Scientist: The target is a bacterial winged helix-turn-helix domain-containing protein: MFKERREYMTELNPFKDNDPAIIQRLVFNLLNKGGKYSSADISIKLHISDPRGHIAKLRQKGVPILDEWCVSELGNRYKRYFIL

The starting antibody Fv, numbered sequentially along its heavy (HC) and light (LC) chains, is: VH: QVQLVQSGAEVKKPGASVKVSCKASGYTFTDYLINWVRQAPGQGLEWMGWIVPDNGETNYAQKVQGRVTMTADTSTSTAYMDLRSLRSDDTAVYYCARGLYHDGIIIPGYMTVWGQGTTVTVSS VL: DIVMTQTPLSLSVTPGQPASISCKSSQSLLVNGLYNDLYWYLQKPGQPPQLLIYEASYRFSGVPDRFSGSGSGTDFTLKISRVEAEDVGIYYCMQGVNLLGTFGQGTKVEIK

In silico complex, binder last:
């Protein structure tokens, strides 16, 4: 334990959003298990606020994340993300 | 505020068993996994295995496979490590440490919270 | 089984000087070409270990920026740009590939 770390930890938000590399690994592992997930699905399953930013970073790293357009029951278009 | 508190020191004879407890507080116990790591006197860290309290899934290091059982009681937020057929080289400080578990995704090496350690001495 | 080898095993450093610790694995720790499942821990005297670095190069929250990790595949390095008295302890690398765990032997860092 470091002096700065101890003082800093008492004021930190405990949410996982503070560790973006871990969040990206969670998103990758979710998609890599198979299945197709909308941004909302990913947000709910992983308790994160911006899956699309993490998907973009993963794509920049060369992850073959595909997407497809879907239509909701209300007629709104949205994307689902997946890895083959 | 997040903490893991372990049971007290144990002195055992060869051939006995020991059960170390690790009580979690300050977070949702079933949202994470618990690793067990030991350290013999003057030696390095040795990973023993992990348990996922949410579903009881475990994974053990090959060196202790067959002698160790890791369990969790979700009603008391407590993990347990039971080591059987004790030998003198099982003398160590035993740590529990919280790893990441999230909807079937397991990251055991991301150990951000550690217990204080439990000394287990095995001597005749 | 993945073997983790640290060098040196002991390091004596004048305060304010840099330190460098090597960790080599018998197999690549680069998972799916995306992340190295390699961690660095510090165990200060009389304390449990604490996480410093995850995924080879990311500092855990609250870790001072004088600590840096680098490397990929089988060769990894932890650097301390200016060693302070509070940095004394044993440093361990650790791999988590295939949901297993393996620590290196440890590197004792002491002053003087």
């Amino acid at each position: 334990m470091f002096k700065e770390r101890r003082e800093y930890m008492t004021e930190l938000n405990p949410f996982k959003d503070n560790d973006p590399a871990i969040i990206q690994r969670l998103v990758f592992n979710l998609l890599n298990k198979g299945g197709k997930y909308s941004s909302a699905d990913i947000s709910i399953k992983l308790h994160i606020s911006d899956p699309r930013g993490h998907i973009a970073k993963l794509r920049q790293k060369g992850v073959p994340i595909l997407d497809e357009w879907c239509v909701s029951e209300l007629g709104n278009r949205y994307k689902r993300y997946f890895i083959l | 505020q997040v903490q893991l508190v372990q049971s007290g020191a144990e002195v055992k004879k060869p051939g006995a068993s020991v059960k170390v407890s690790c009580k979690a507080s300050g977070y949702t116990f079933t949202d994470y996994l618990i690793n067990w790591v030991r350290q013999a006197p003057g030696q390095g860290l040795e990973w023993m295995g992990w348990i996922v309290p949410d579903n009881g899934e475990t994974n053990y290091a090959q060196k202790v496979q067959g002698r160790v059982t890791m369990t969790a009681d979700t009603s008391t937020s407590t993990a347990y490590m039971d080591l059987r057929s004790l030998r003198s080289d099982d003398t160590a400080v035993y740590y529990c440490a919280r790893g990441l578990y999230h909807d079937g995704i397991i990251i055991p090496g991301y150990m951000t919270v550690w217990g204080q350690g439990t000394t287990v001495t095995v001597s005749s | 089984d993945i073997v983790m080898t640290q060098t040196p095993l002991s390091l004596s450093v004048t305060p304010g000087q840099p330190a460098s610790i090597s960790c080599k694995s018998s197999q690549s720790l680069l998972v799916n070409g995306l992340y190295n499942d390699l961690y660095w821990y510090l165990q200060k005297p009389g304390q449990p270990p604490q996480l410093l670095i995850y995924e080879a190069s990311y500092r855990f929250s609250g870790v001072p920026d004088r600590f840096s990790g680098s490397g990929s595949g089988t060769d990894f390095t932890l650097k301390i740009s200016r060693v302070e008295a509070e940095d004394v302890g044993i440093y361990y690398c650790m791999q988590g590939v295939n949901l297993l765990g393996t620590f290196g032997q440890g590197t004792k860092v002491e002053i003087k």

Colleague: Every binding outcome here is computed from predicted structures, and nothing is measured.

Scientist: Would HC I105T be preferred over the starting design?

Colleague: Yes, it is predicted to bind better and becomes the running best. HC Ile105 lies against target Leu26, Asn29 and Leu30. Threonine gives up Leu30 but keeps Leu26 and hydrogen-bonds to Asn29, so its methyl and hydroxyl groups seem to suit this partly polar patch.

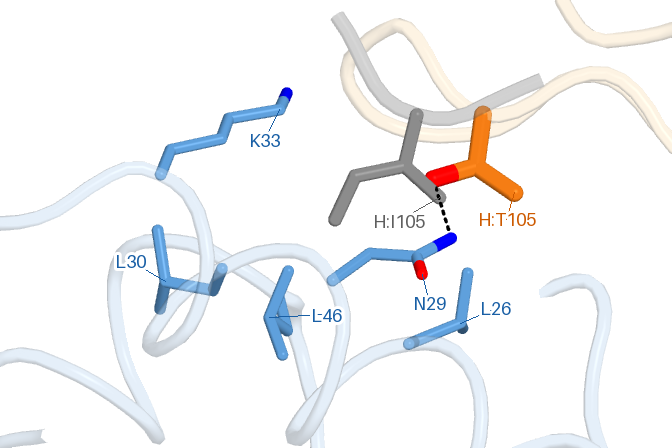
HC I105T, with the old side chain gray, the new one orange, and target residues including Leu26, Asn29 and Leu30 blue. The close-ups each come from a single predicted structure, whose polar contacts are dashed; only those that persist from model to model count as bonds in the text.

Scientist: Is HC Y27M with LC E55L/S61G likely to harm binding?

Colleague: Yes, severe harm is predicted, and no reliable pose emerges. HC Tyr27 and LC Ser61 have little target contact, whereas LC Glu55 forms a salt bridge with target Arg25. Losing that charge is the likeliest cause.

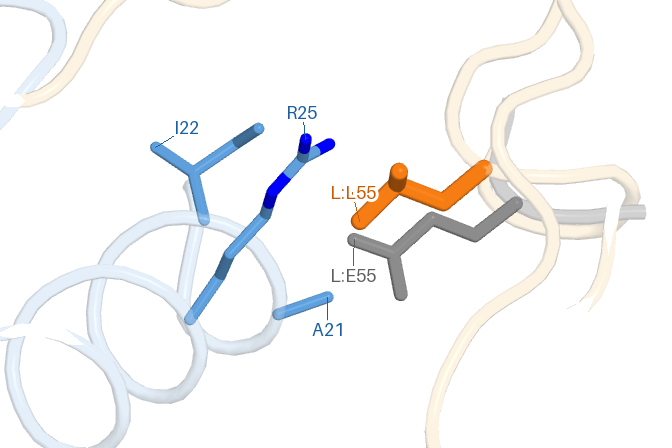
LC E55L beside target Ala21, Ile22 and Arg25.

Scientist: Does HC Y27L/Y32F/L100Q with LC D37A leave binding intact?

Colleague: No, predicted binding is badly impaired, and the complex is uncertain. Alanine cannot keep LC Asp37's salt bridge to target Arg25, and glutamine adds polarity where HC Leu100 meets hydrophobic target Pro14 and Phe15. Either could contribute.

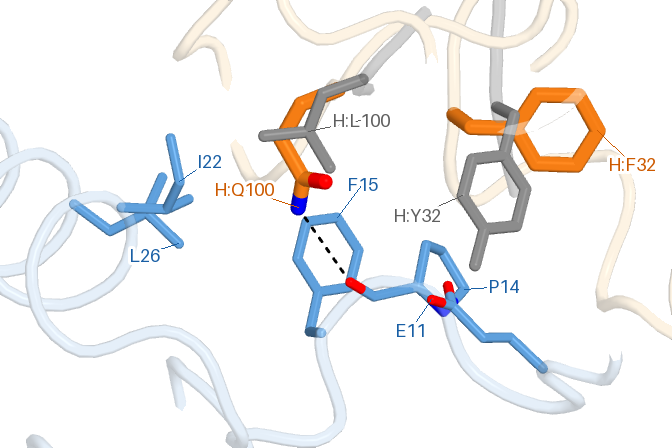
HC Y32F/L100Q near target Pro14 and Phe15.

Scientist: Does HC D31S with LC L34N/Y35N make a weaker binder?

Colleague: Yes, much weaker in the prediction, with no dependable pose. In the running best, LC Leu34 covers target Phe28 and Val63, while LC Tyr35 rests on and hydrogen-bonds to target Arg25. Small, polar asparagines probably cannot replace that surface.

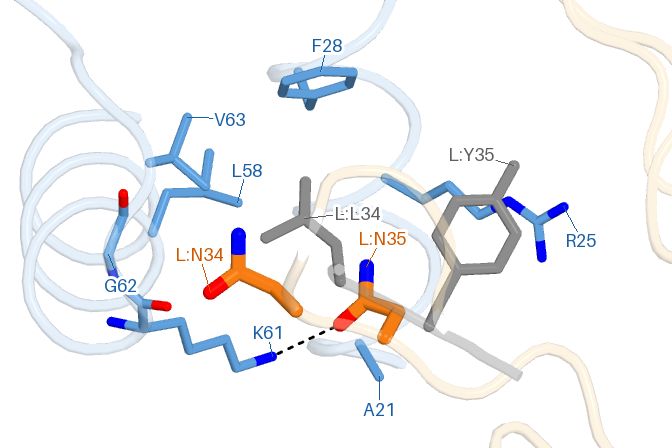
LC L34N/Y35N with target Arg25, Phe28 and Val63.

Scientist: Would HC Y27F with LC Y54V/E55Y/F60L be preferred over the running best?

Colleague: No, the running best is expected to bind far better. The mutant cannot be placed reliably, but it removes the groups through which LC Tyr54 hydrogen-bonds to target Asp19 and LC Glu55 pairs with target Arg25. Both losses may matter.

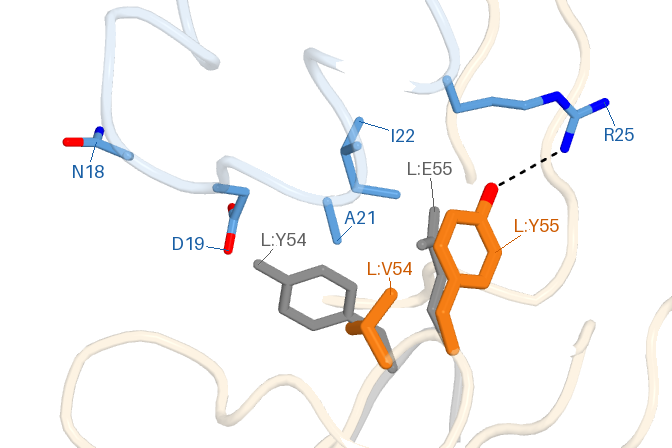
LC Y54V/E55Y near target Asp19, Ile22 and Arg25.

Scientist: Is HC Y27R/L100F/D103Y/I107Y likely to be harmful?

Colleague: Yes, it is predicted to hurt, and its contacts are uncertain. Replacing HC Asp103 removes the charge that pairs with target Lys45. Aromatic rings may also fit poorly where HC Leu100 meets target Pro14 and Phe15, or HC Ile107 meets target Arg25.

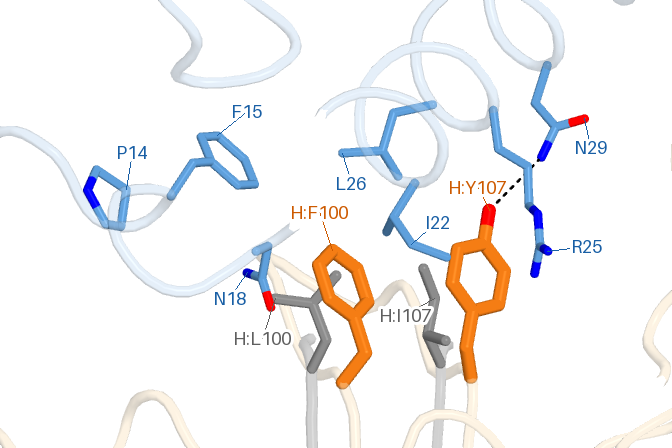
HC L100F/I107Y with target Pro14, Phe15 and Arg25.

Scientist: Does HC R98L leave binding intact?

Colleague: Yes, predicted binding is essentially untouched, and the change is not kept. HC Arg98 only grazes target Glu11 in this design, and leucine makes no lasting contact, so little seems lost or gained.

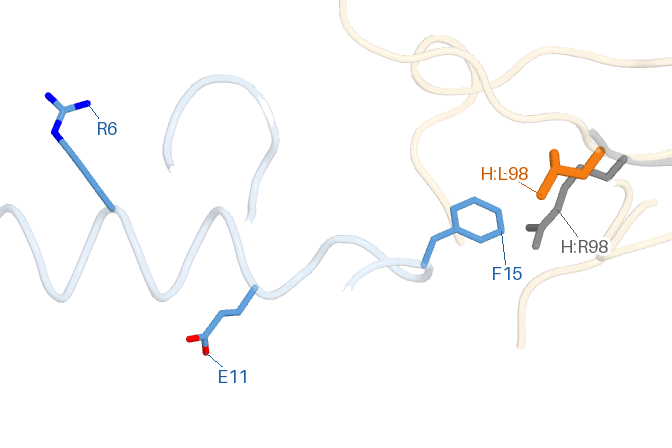
HC R98L near target Arg6, Glu11 and Phe15.

Scientist: Does LC Y35W weaken the binder?

Colleague: No, it is modelled as stronger and is carried forward. LC Tyr35's hydrogen bond to target Arg25 disappears, as does LC Tyr39's. Tryptophan, however, stays against Arg25 and reaches target Phe28 and Leu58. The broader hydrophobic contact apparently outweighs those bonds.

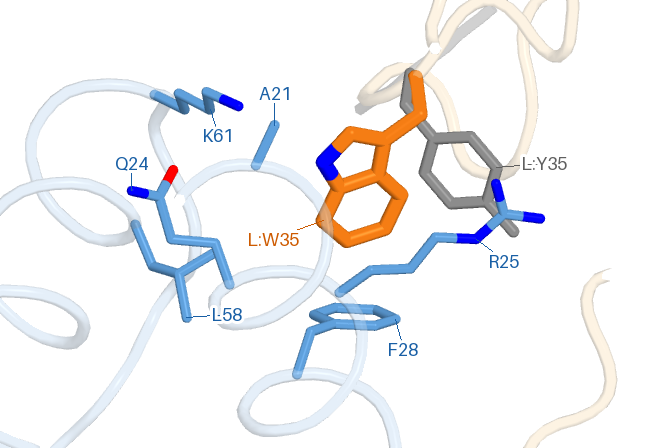
LC Y35W beside target Arg25, Phe28 and Leu58.

Scientist: Would HC D103R with LC Y54L/F60M/S61T engage the target better?

Colleague: No, the prediction favors the running best. HC Asp103 has a salt bridge to target Lys45 and a backbone hydrogen bond to target Lys33. Arginine loses both, bonding instead to target His47 in a shifted pose. A positive charge near lysines is plausibly unfavorable, though LC Y54L also gives up contact with target Asp19.

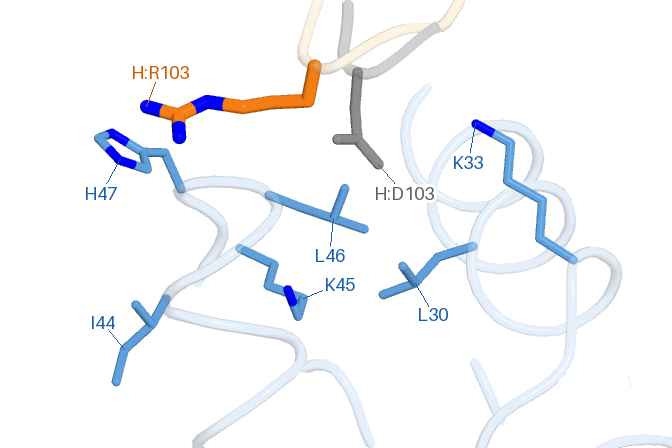
HC D103R among target Lys33, Lys45 and His47.

Scientist: Is HC Y32Q/H102V/T112D with LC N32E likely to harm binding?

Colleague: No, a benefit is predicted, and this becomes the running best. HC Gln32 settles against target Pro14, where tyrosine only brushed nearby residues. HC Val102 retains target Leu26 and Leu46, and LC Glu32 retains target Phe28. The pose shifts, bringing HC Leu100 onto Pro14 and letting HC Tyr110 bond to its backbone instead of to target Asp19. Better contact with this loop may offset HC Asp112 approaching the like-charged target Glu11, but no single change can be credited.

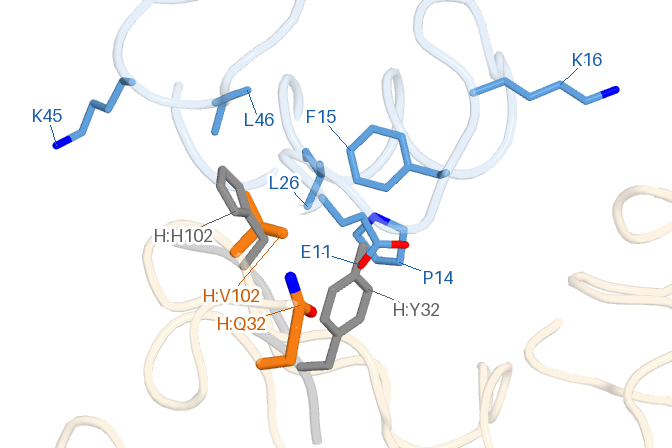
HC Y32Q/H102V with target Pro14, Leu26 and Leu46.

Scientist: Does HC Y27L/I107V with LC Y58F preserve binding?

Colleague: No, computed binding is impaired. HC Val107 still meets target Arg25, and LC Phe58 still meets target Ala21. The cost may lie elsewhere, since HC Thr105 loses its hydrogen bond to target Asn29 and HC Tyr110 its bond to target Pro14.

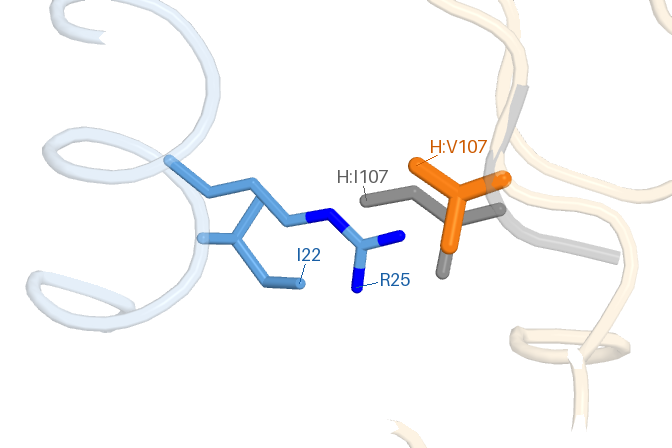
HC I107V beside target Ile22 and Arg25.

Scientist: Does HC V102I make a weaker binder?

Colleague: Yes, it is predicted to be far weaker. Isoleucine keeps target Leu46 but trades Leu26 for Phe15. Meanwhile, HC Gln32 leaves target Pro14, and target Glu11 loses its contact with HC Val2 and the salt bridge it now has with HC Arg98. The larger histidine was tolerated earlier, so shape in this pose may matter more than size.

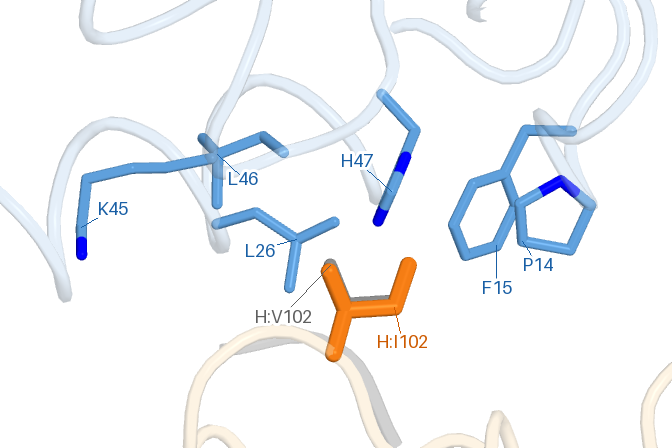
HC V102I among target Phe15, Leu26 and Leu46.

Scientist: Would HC Y27K be preferred over the running best?

Colleague: No, the running best is expected to bind better. HC Tyr27 only skims target Thr10 and Glu11. Lysine forms a salt bridge with Glu11, but HC Arg98 and Val2 lose that residue, and HC Gln32 loses target Pro14. The new pairing seems to displace existing contacts.

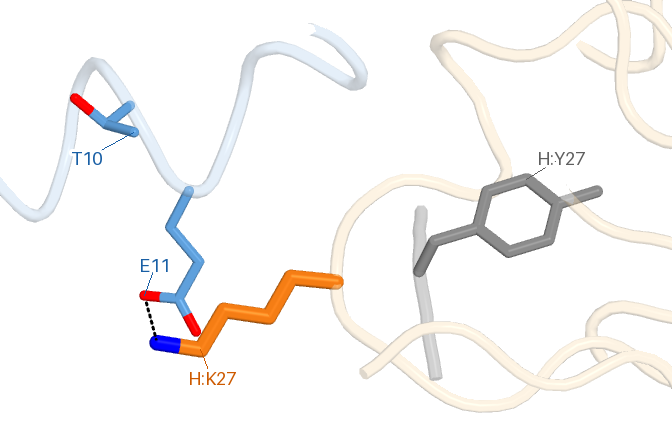
HC Y27K near target Thr10 and Glu11.

Scientist: Is HC Y27F/D103H with LC D37Y/Y54H likely to be harmful?

Colleague: Yes, very harmful by prediction, leaving no trustworthy pose. HC Asp103 and LC Asp37 pair with target Lys45 and Arg25 respectively, and losing both acids is a plausible cause, though the other changes may contribute.

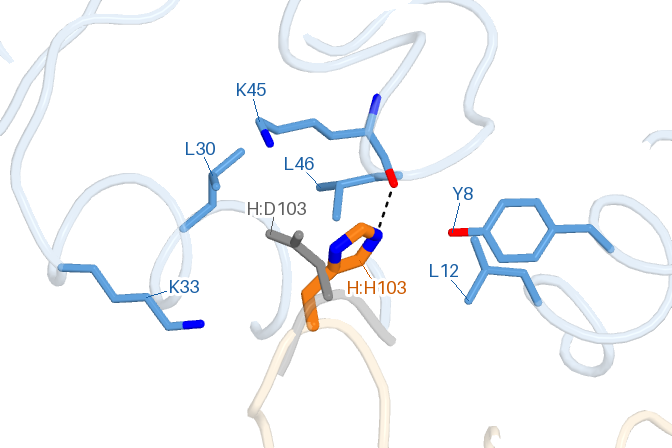
HC D103H with target Lys33, Lys45 and Leu46.

Scientist: Does HC I107P leave binding intact?

Colleague: No, modelled binding falls sharply. HC Ile107 lies along target Arg25, which proline hardly reaches. The pose moves, and contacts with target Glu11 and Pro14 are lost. Proline's constrained backbone may reshape CDR-H3.

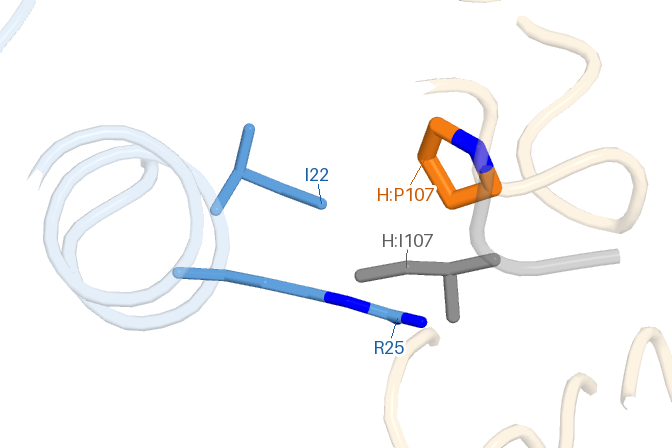
HC I107P beside target Ile22 and Arg25.

Scientist: Does HC D54K with LC W35F/L99N weaken the binder?

Colleague: No, it is predicted to be stronger, and the changes are kept. In the running best, LC Trp35 touches target Arg25 and Phe28, and phenylalanine adds target Gln24 and Leu58. HC Asp103 also gains a salt bridge to target Lys33. The smaller ring may sit better, but indirect effects remain possible from HC D54K and LC L99N, which make no steady target contact before or after.

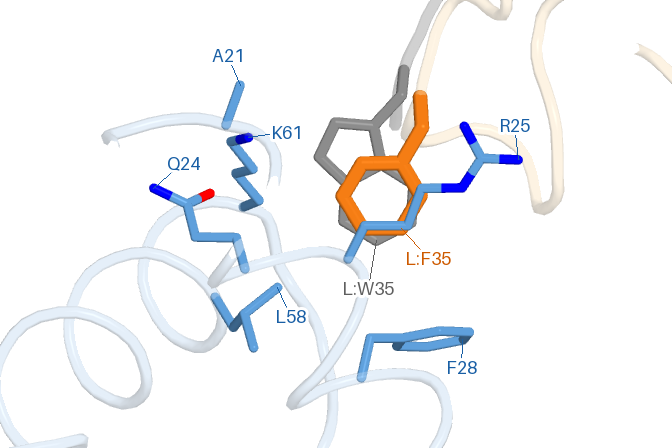
LC W35F among target Gln24, Arg25, Phe28 and Leu58.

Scientist: Which design is best overall?

Colleague: The one carrying HC Y32Q/D54K/H102V/I105T/T112D and LC N32E/Y35F/L99N. It has a confidently modelled interface and is predicted to bind far better than the start: VH: QVQLVQSGAEVKKPGASVKVSCKASGYTFTDQLINWVRQAPGQGLEWMGWIVPKNGETNYAQKVQGRVTMTADTSTSTAYMDLRSLRSDDTAVYYCARGLYVDGTIIPGYMDVWGQGTTVTVSS VL: DIVMTQTPLSLSVTPGQPASISCKSSQSLLVEGLFNDLYWYLQKPGQPPQLLIYEASYRFSGVPDRFSGSGSGTDFTLKISRVEAEDVGIYYCMQGVNNLGTFGQGTKVEIK

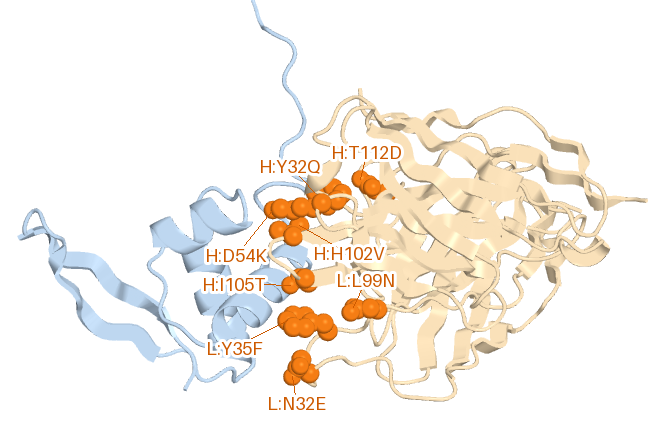
The whole final complex, with the target pale blue, the binder pale orange and side chains that differ from the start as orange spheres.

Scientist: What does this target want from a binder?

Colleague: The predictions favor acids facing its basic residues, with LC Asp37 and Glu55 at target Arg25, and HC Asp103 at target Lys33 and Lys45. They also favor hydrophobic cover around target Phe28, from LC Leu34 and an aromatic ring such as LC Phe35. In CDR-H3, they favor small, polar HC Thr105 at target Asn29, and aliphatic side chains nearby: HC Ile107 on target Arg25, HC Val102 on target Leu26 and Leu46, and HC Leu100 on target Pro14 and Phe15. LC Tyr54 and HC Tyr110 supply rings against target Ile22 and hydrogen bonds to the neighboring loop.

They disfavor removing those acids or making the hydrophobic contacts polar, though that evidence comes from combined changes. Single changes argue directly against HC Ile102, Pro107 and Lys27, each of which costs modelled contacts with target Glu11 and Pro14.